# Reading a minibinder's interface with an M67 family metallopeptidase

The target is an M67 family metallopeptidase from a Deltaproteobacteria bacterium: MALDGGAVEAVRLERGALDAILAHARATHPEECCGAVVAAAGRDVVHRFTNIQGRLHAADAQAYPRDARTAYTPEPKELLAVLRAAEQPGARLAVFYHSHPRGGAYFSGEDRARALFDDEPAYPDVTYVVVSDVRTPGEARAFRWDDSARDFVEVALEIVP

The starting design is a 63-residue helical minibinder: MTHKELVKLLDKKLKEYKGTEGELEAAIKVFKEVIKENPDLTEKQKRRFVDAFGIPPKYVLDN

On the target, the site includes a helix running from Pro76 to Glu87, loop residues around Phe117 and Tyr123, and another loop carrying Asp60, Ala63 and Tyr64. All structures and binding effects here are computed estimates, not measurements. Each variant is built on the best design so far and compared with it.

## Variant 1

With Met1 to Phe and Leu14 to Met, predicted affinity declines. At the binder's tip, either residue only grazes target Phe117. In helix 1, Leu14 brushes target Leu80, whereas Met makes no lasting contact. Such marginal changes explain little.

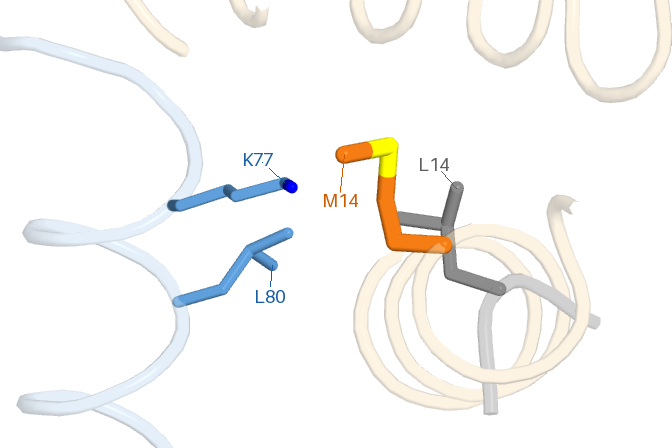
Leu14 to Met near target Lys77 and Leu80, with the old side chain gray, the new one orange and target residues blue. Dashes in these pictures mark polar contacts in a single prediction; a bond that most other predictions lack is treated as absent in the text.

## Variant 2

The Phe53 to Glu variant is predicted to bind far more weakly. Phe53, in helix 3, rests against target Pro76 and Leu80, and without it the binder cannot be placed reliably. A carboxylate is probably too costly to bury on this nonpolar patch.

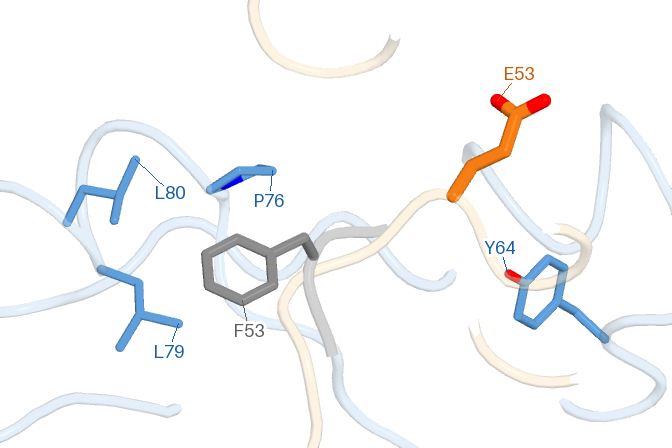
Phe53 to Glu, overlaid on the earlier pose, with target Pro76, Leu79 and Leu80.

## Variant 3

For Asp11 to Ser, Glu23 to Gln and Phe53 to Gln, modelled binding deteriorates sharply. No convincing complex emerges. Besides removing the ring, these substitutions take away the acids in helices 1 and 2 that pair with target Arg84 and Lys77, respectively. Any of these losses could contribute.

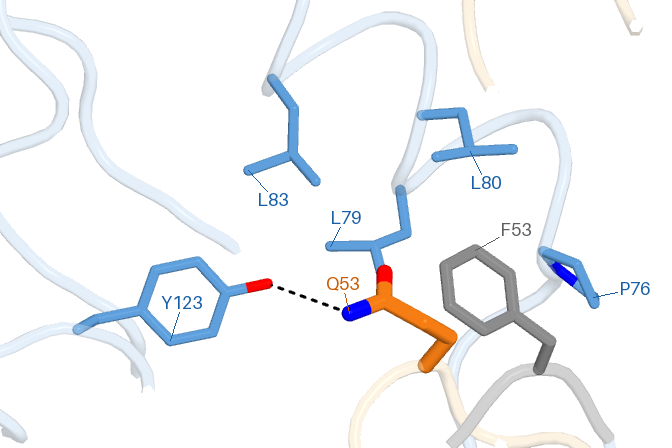
Phe53 to Gln with target Pro76, Leu79 and Leu80.

## Variant 4

Changing Lys44 to Gln and Gln45 to Thr brings a large predicted impairment. In helix 3, Lys44 forms a salt bridge with target Asp119, while Gln45 lies against target Phe117 and Asp118. Losing charge and reach together may explain why the placement becomes uncertain.

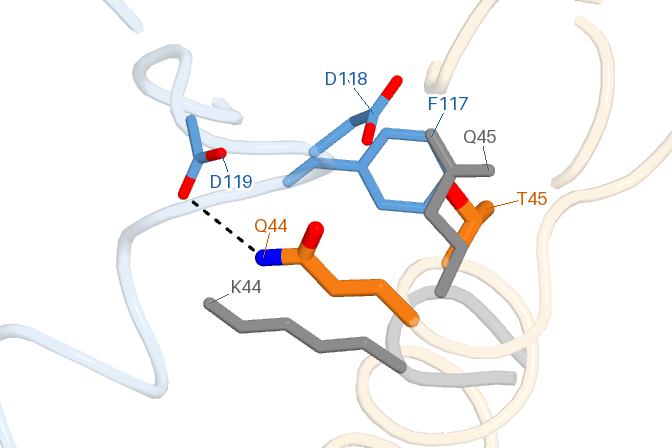
Lys44 to Gln and Gln45 to Thr beside target Phe117, Asp118 and Asp119.

## Variant 5

Pro56 to Trp lowers computed affinity. Both residues touch target Tyr64 from the loop after helix 3, but binder Pro57 now loses target Ala63 and Tyr64, and binder Arg47 loses its hydrogen bond to the Ala63 backbone. Proline's rigidity may help position its surroundings.

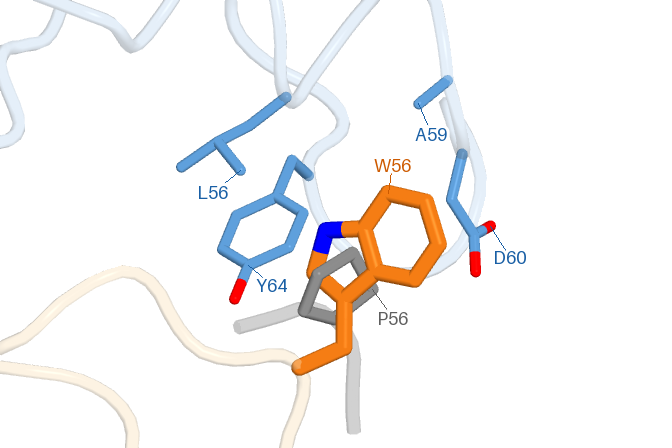
Pro56 to Trp with target Leu56, Asp60 and Tyr64.

## Variant 6

Thr2 to Trp with Pro56 to Met is expected to bind much more weakly, and yields no dependable pose. Thr2, near the binder's tip, only skims target Phe117. Losing the proline against target Tyr64 again is suspicious, though the bulky Trp could also matter.

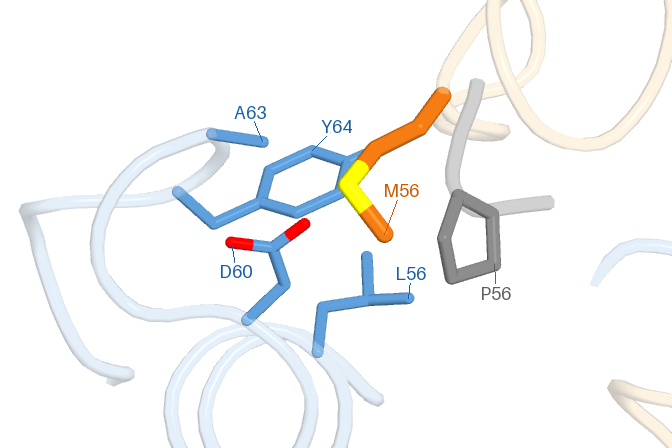
Pro56 to Met near target Ala63 and Tyr64.

## Variant 7

With Arg48 to Asp, predicted binding improves. From helix 3, Arg makes only glancing contact with target Ala113, Arg114 and Leu116. Asp settles against target Phe117 and hydrogen bonds to the Asp118 backbone, suggesting that a short acceptor suits this loop. Binder Lys4 loses its salt bridge to target Glu87, but the substitution is kept.

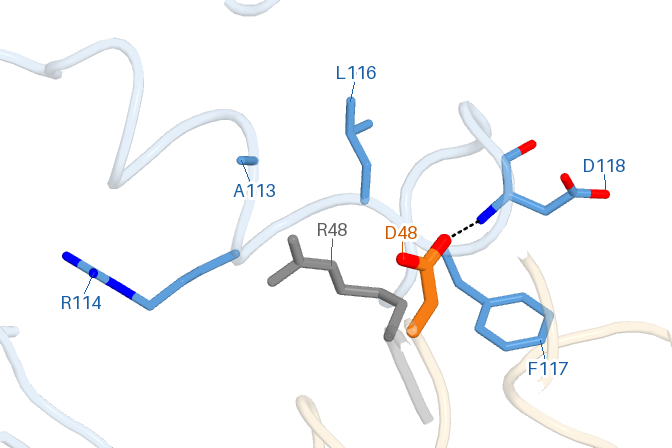
Arg48 to Asp beside target Arg114, Leu116, Phe117 and Asp118.

## Variant 8

Asp11 to Glu and Glu23 to Asp together impair modelled binding. Both positions keep their salt bridges, to target Arg84 and Lys77, but the longer Glu11 leaves target Leu80. The binder also shifts, and its Ile55 loses a backbone hydrogen bond to target Tyr64.

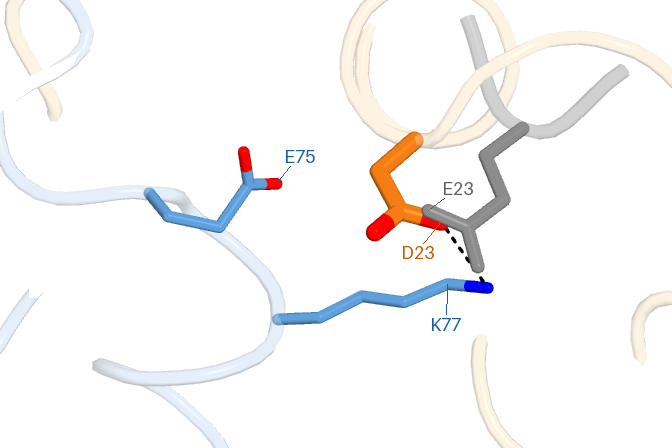
Glu23 to Asp with target Glu75 and Lys77.

## Variant 9

His3 to Tyr and Val7 to Thr raise predicted affinity. Both are in helix 1. Tyr keeps the histidine's contacts with target Phe117, Ala122 and Tyr123, while trading a hydrogen bond to the Ala122 backbone for one to Tyr123. Thr sits against target Leu83, which Val only brushes. Either could supply the gain, and both carry forward.

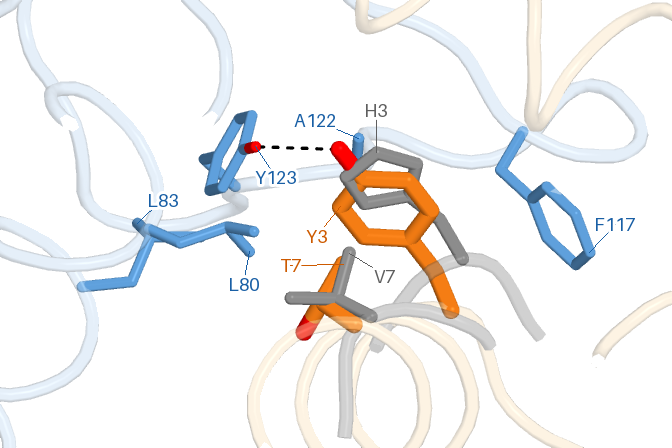
His3 to Tyr and Val7 to Thr with target Leu83, Phe117, Ala122 and Tyr123.

## Variant 10

The variant combining Asp51 to Tyr, Phe53 to Tyr and Gly54 to Gln is predicted to bind more weakly, in a different pose. Tyr51, in helix 3, reaches target Leu79, Phe117, Ala122 and Tyr123, where Asp merely grazes Arg114. However, position 53 trades target Leu79 and Leu80 for Pro76, and loop position 54 trades its backbone hydrogen bond with target Tyr64 for a bond to Thr73. The new contacts apparently fail to compensate.

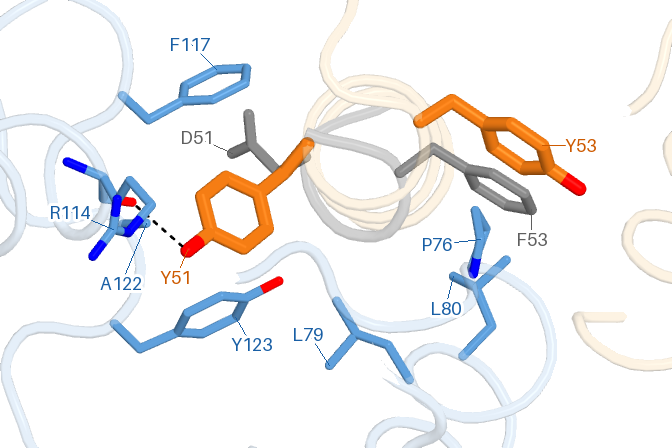
Asp51 to Tyr and Phe53 to Tyr, with the old binder overlaid on the new pose, near target Pro76, Leu79, Phe117 and Tyr123.

## Variant 11

For Phe49 to Leu and Phe53 to Asn, computed binding falls steeply and the docking becomes unreliable. Helix 3 gives up the rings that cover target Phe117 and the Leu79 and Leu80 patch. Asn53 fits the pattern of polar replacements faring badly, although Leu49 may share responsibility.

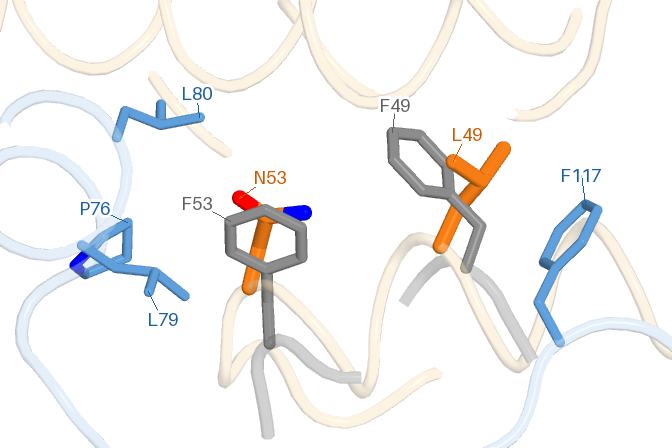
Phe49 to Leu and Phe53 to Asn, overlaid on the earlier pose, with target Leu79, Leu80 and Phe117.

## Variant 12

Changing Lys15 to Thr, Lys44 to Phe and Gly54 to Lys severely impairs predicted binding, leaving no credible pose. Removing helix 1's Lys15 should ease repulsion from target Arg84. But Phe44 cannot pair with target Asp119, and Lys54 may distort the backbone that bonds to target Tyr64.

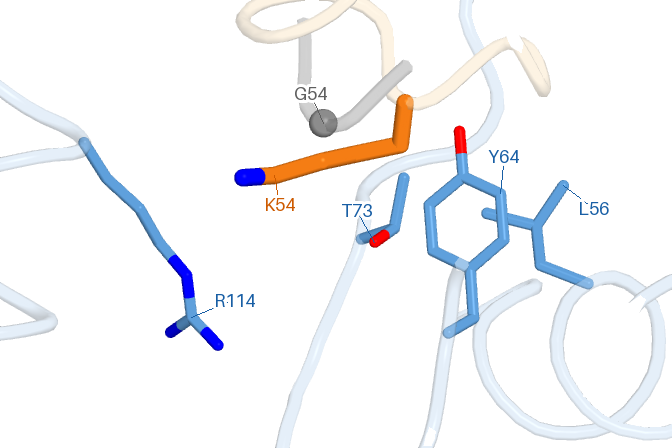
Gly54 to Lys among target Leu56, Tyr64, Thr73 and Arg114.

## Variant 13

Gln45 to Leu and Asp48 to Glu cause a large drop in expected affinity, with no settled placement. Both original residues touch target Phe117 and hydrogen bond to Asp118. Leu has no polar group, and Glu may overshoot the backbone that Asp reaches.

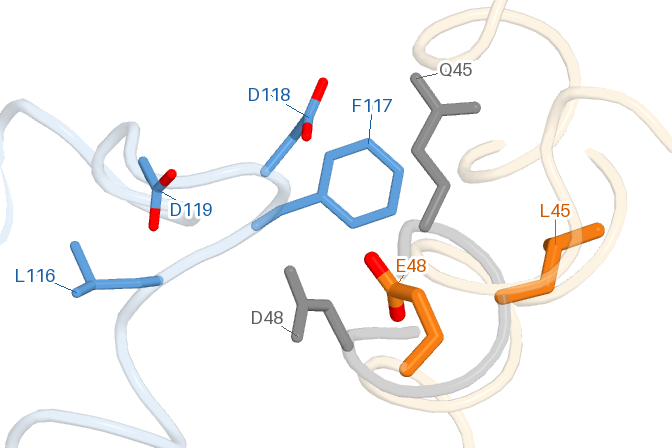
Gln45 to Leu and Asp48 to Glu, overlaid on the earlier pose, beside target Phe117 and Asp118.

## Variant 14

With Glu23 to Tyr, Asp48 to Asn and Phe49 to Met, the binder is modelled to bind more weakly. Tyr23 moves from target Glu75 to Pro76 and Lys77. Asn48 keeps the backbone bond without repelling target Asp118, and Met49 still touches target Phe117. These look harmless, but the pose shifts and helix 1 loses contacts with target Leu80, Leu83 and Tyr123.

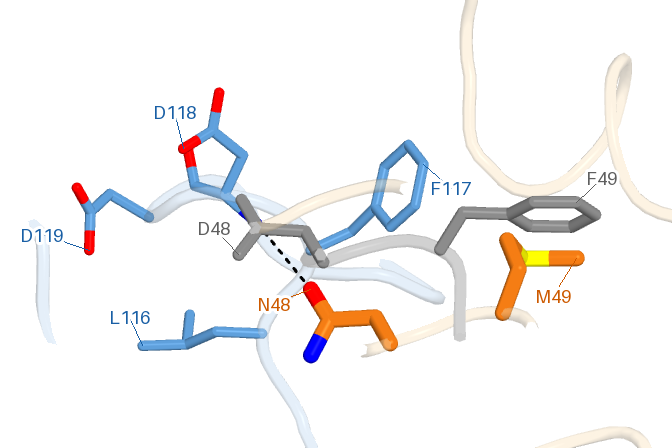
Asp48 to Asn and Phe49 to Met near target Phe117 and Asp118.

## Variant 15

For Gln45 to Asp, Ile55 to Val and Pro56 to Phe, predicted binding deteriorates greatly, and no trustworthy complex appears. Asp45 would bring negative charge toward target Asp118, while Phe replaces the proline against target Ala63 and Tyr64. Ile55 only skims Tyr64, making it the less obvious suspect.

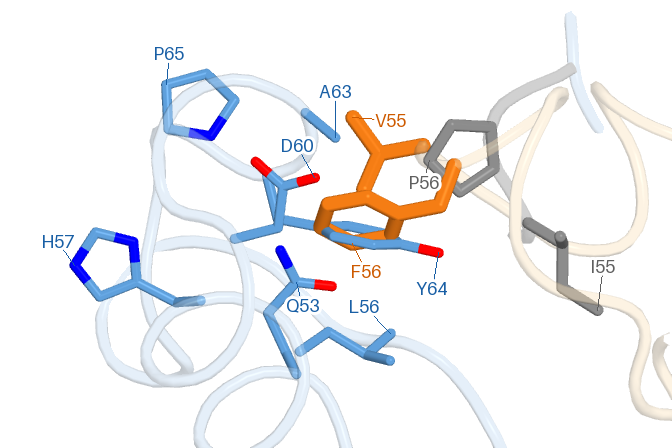
Ile55 to Val and Pro56 to Phe, overlaid on the earlier pose, near target Leu56, Ala63 and Tyr64.

## Variant 16

Thr7 to Val, Asp48 to Arg and Tyr59 to Lys bring a major predicted impairment. Val7 loosens the contact with target Leu83, and Arg48 bonds to the backbone of target Arg114 and Leu116 instead of Asp118. In helix 4, Tyr59 hydrogen bonds to target Asp60 and covers Ala63 and Tyr64, whereas Lys holds no stable contact. The reversions confound the tyrosine's contribution.

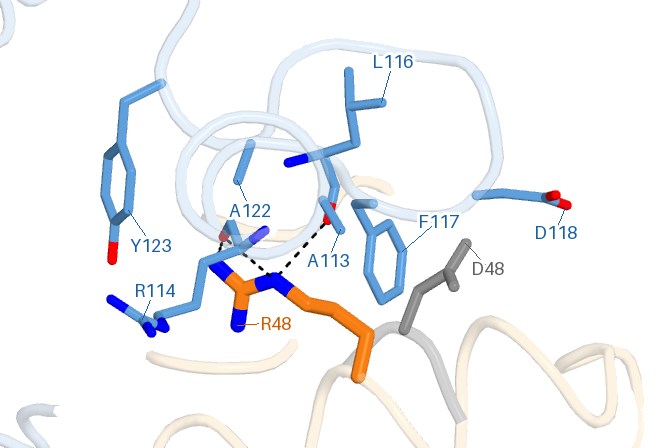
Asp48 to Arg with target Arg114, Leu116, Phe117 and Asp118.

## Variant 17

Asp11 to Glu, now alone, reduces computed affinity. As in variant 8, the salt bridge to target Arg84 survives while the contact with Leu80 goes. The shorter acid seems better sized to serve both.

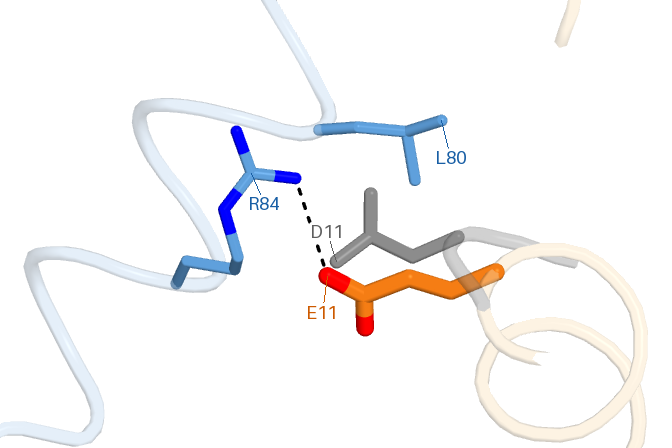
Asp11 to Glu with target Leu80 and Arg84.

## Variant 18

The Lys8 to Arg, Glu23 to Asp and Ala27 to Phe variant is predicted to bind more strongly. In helix 1, Arg8 keeps the salt bridge to target Glu87 and leans against Arg84 despite their like charges. In helix 2, Asp23 pairs with target Lys77 instead of crowding the acidic Glu75, and Phe27 offers target Pro76 a broader surface than Ala does. All three are kept, with none tested alone.

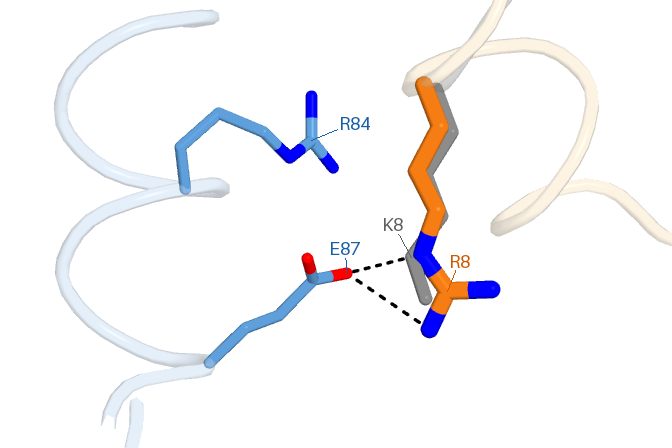
Lys8 to Arg with target Arg84 and Glu87.

## Variant 19

With Leu6 to Phe, modelled binding worsens. Leu6, in helix 1, nestles against target Phe117, but Phe makes no persistent target contact. The rigid ring probably cannot fit where the branched leucine does.

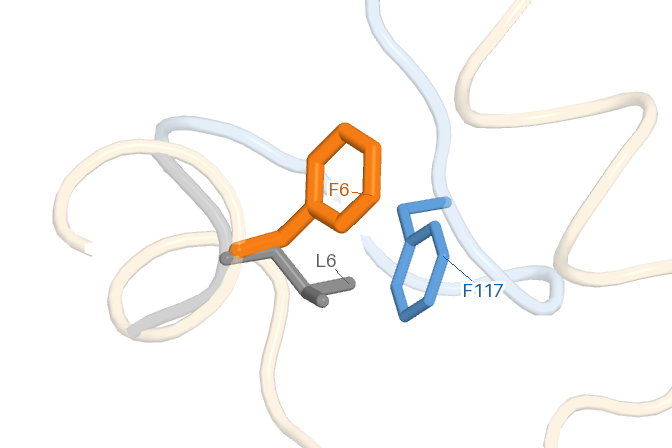
Leu6 to Phe beside target Phe117.

## What this target wants

Variant 18 is the best overall, with a confidently modelled interface and far better predicted binding than the start. It carries His3 to Tyr, Val7 to Thr, Lys8 to Arg, Glu23 to Asp, Ala27 to Phe and Arg48 to Asp: MTYKELTRLLDKKLKEYKGTEGDLEAFIKVFKEVIKENPDLTEKQKRDFVDAFGIPPKYVLDN

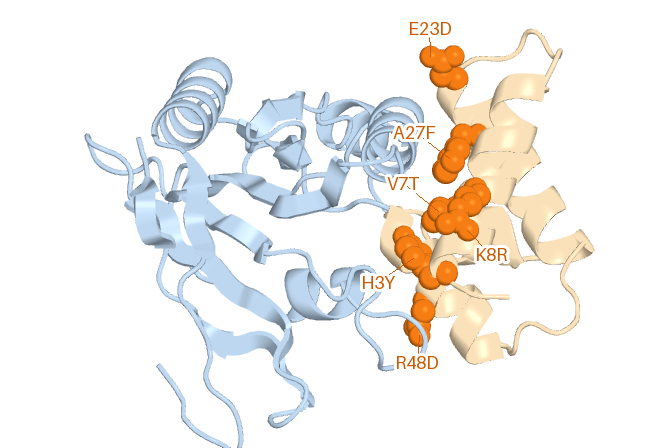
The final complex, with the target pale blue, the binder pale orange and side chains that differ from the start as orange spheres.

Along the target's helix, the predictions favor nonpolar cover edged by complementary charges: binder Phe53 on Leu79 and Leu80, Phe27 on Pro76, Thr7 on Leu83, Asp11 with Arg84, Asp23 with Lys77 and Arg8 with Glu87.

Around target Phe117, they favor a snug cluster of binder Tyr3, Leu6 and Phe49, with polar Gln45 and short Asp48 bonding to target Asp118, and positive Lys44 meeting Asp119. Near target Tyr64, they favor retaining binder Gly54, Pro56 and Tyr59.

The clearest things to avoid, judging by single substitutions, are an acid at binder position 53, a longer acid at 11, Phe at 6, Trp at 56 and Arg at 48. The other preferences rest on contacts and combined substitutions, so they are less certain.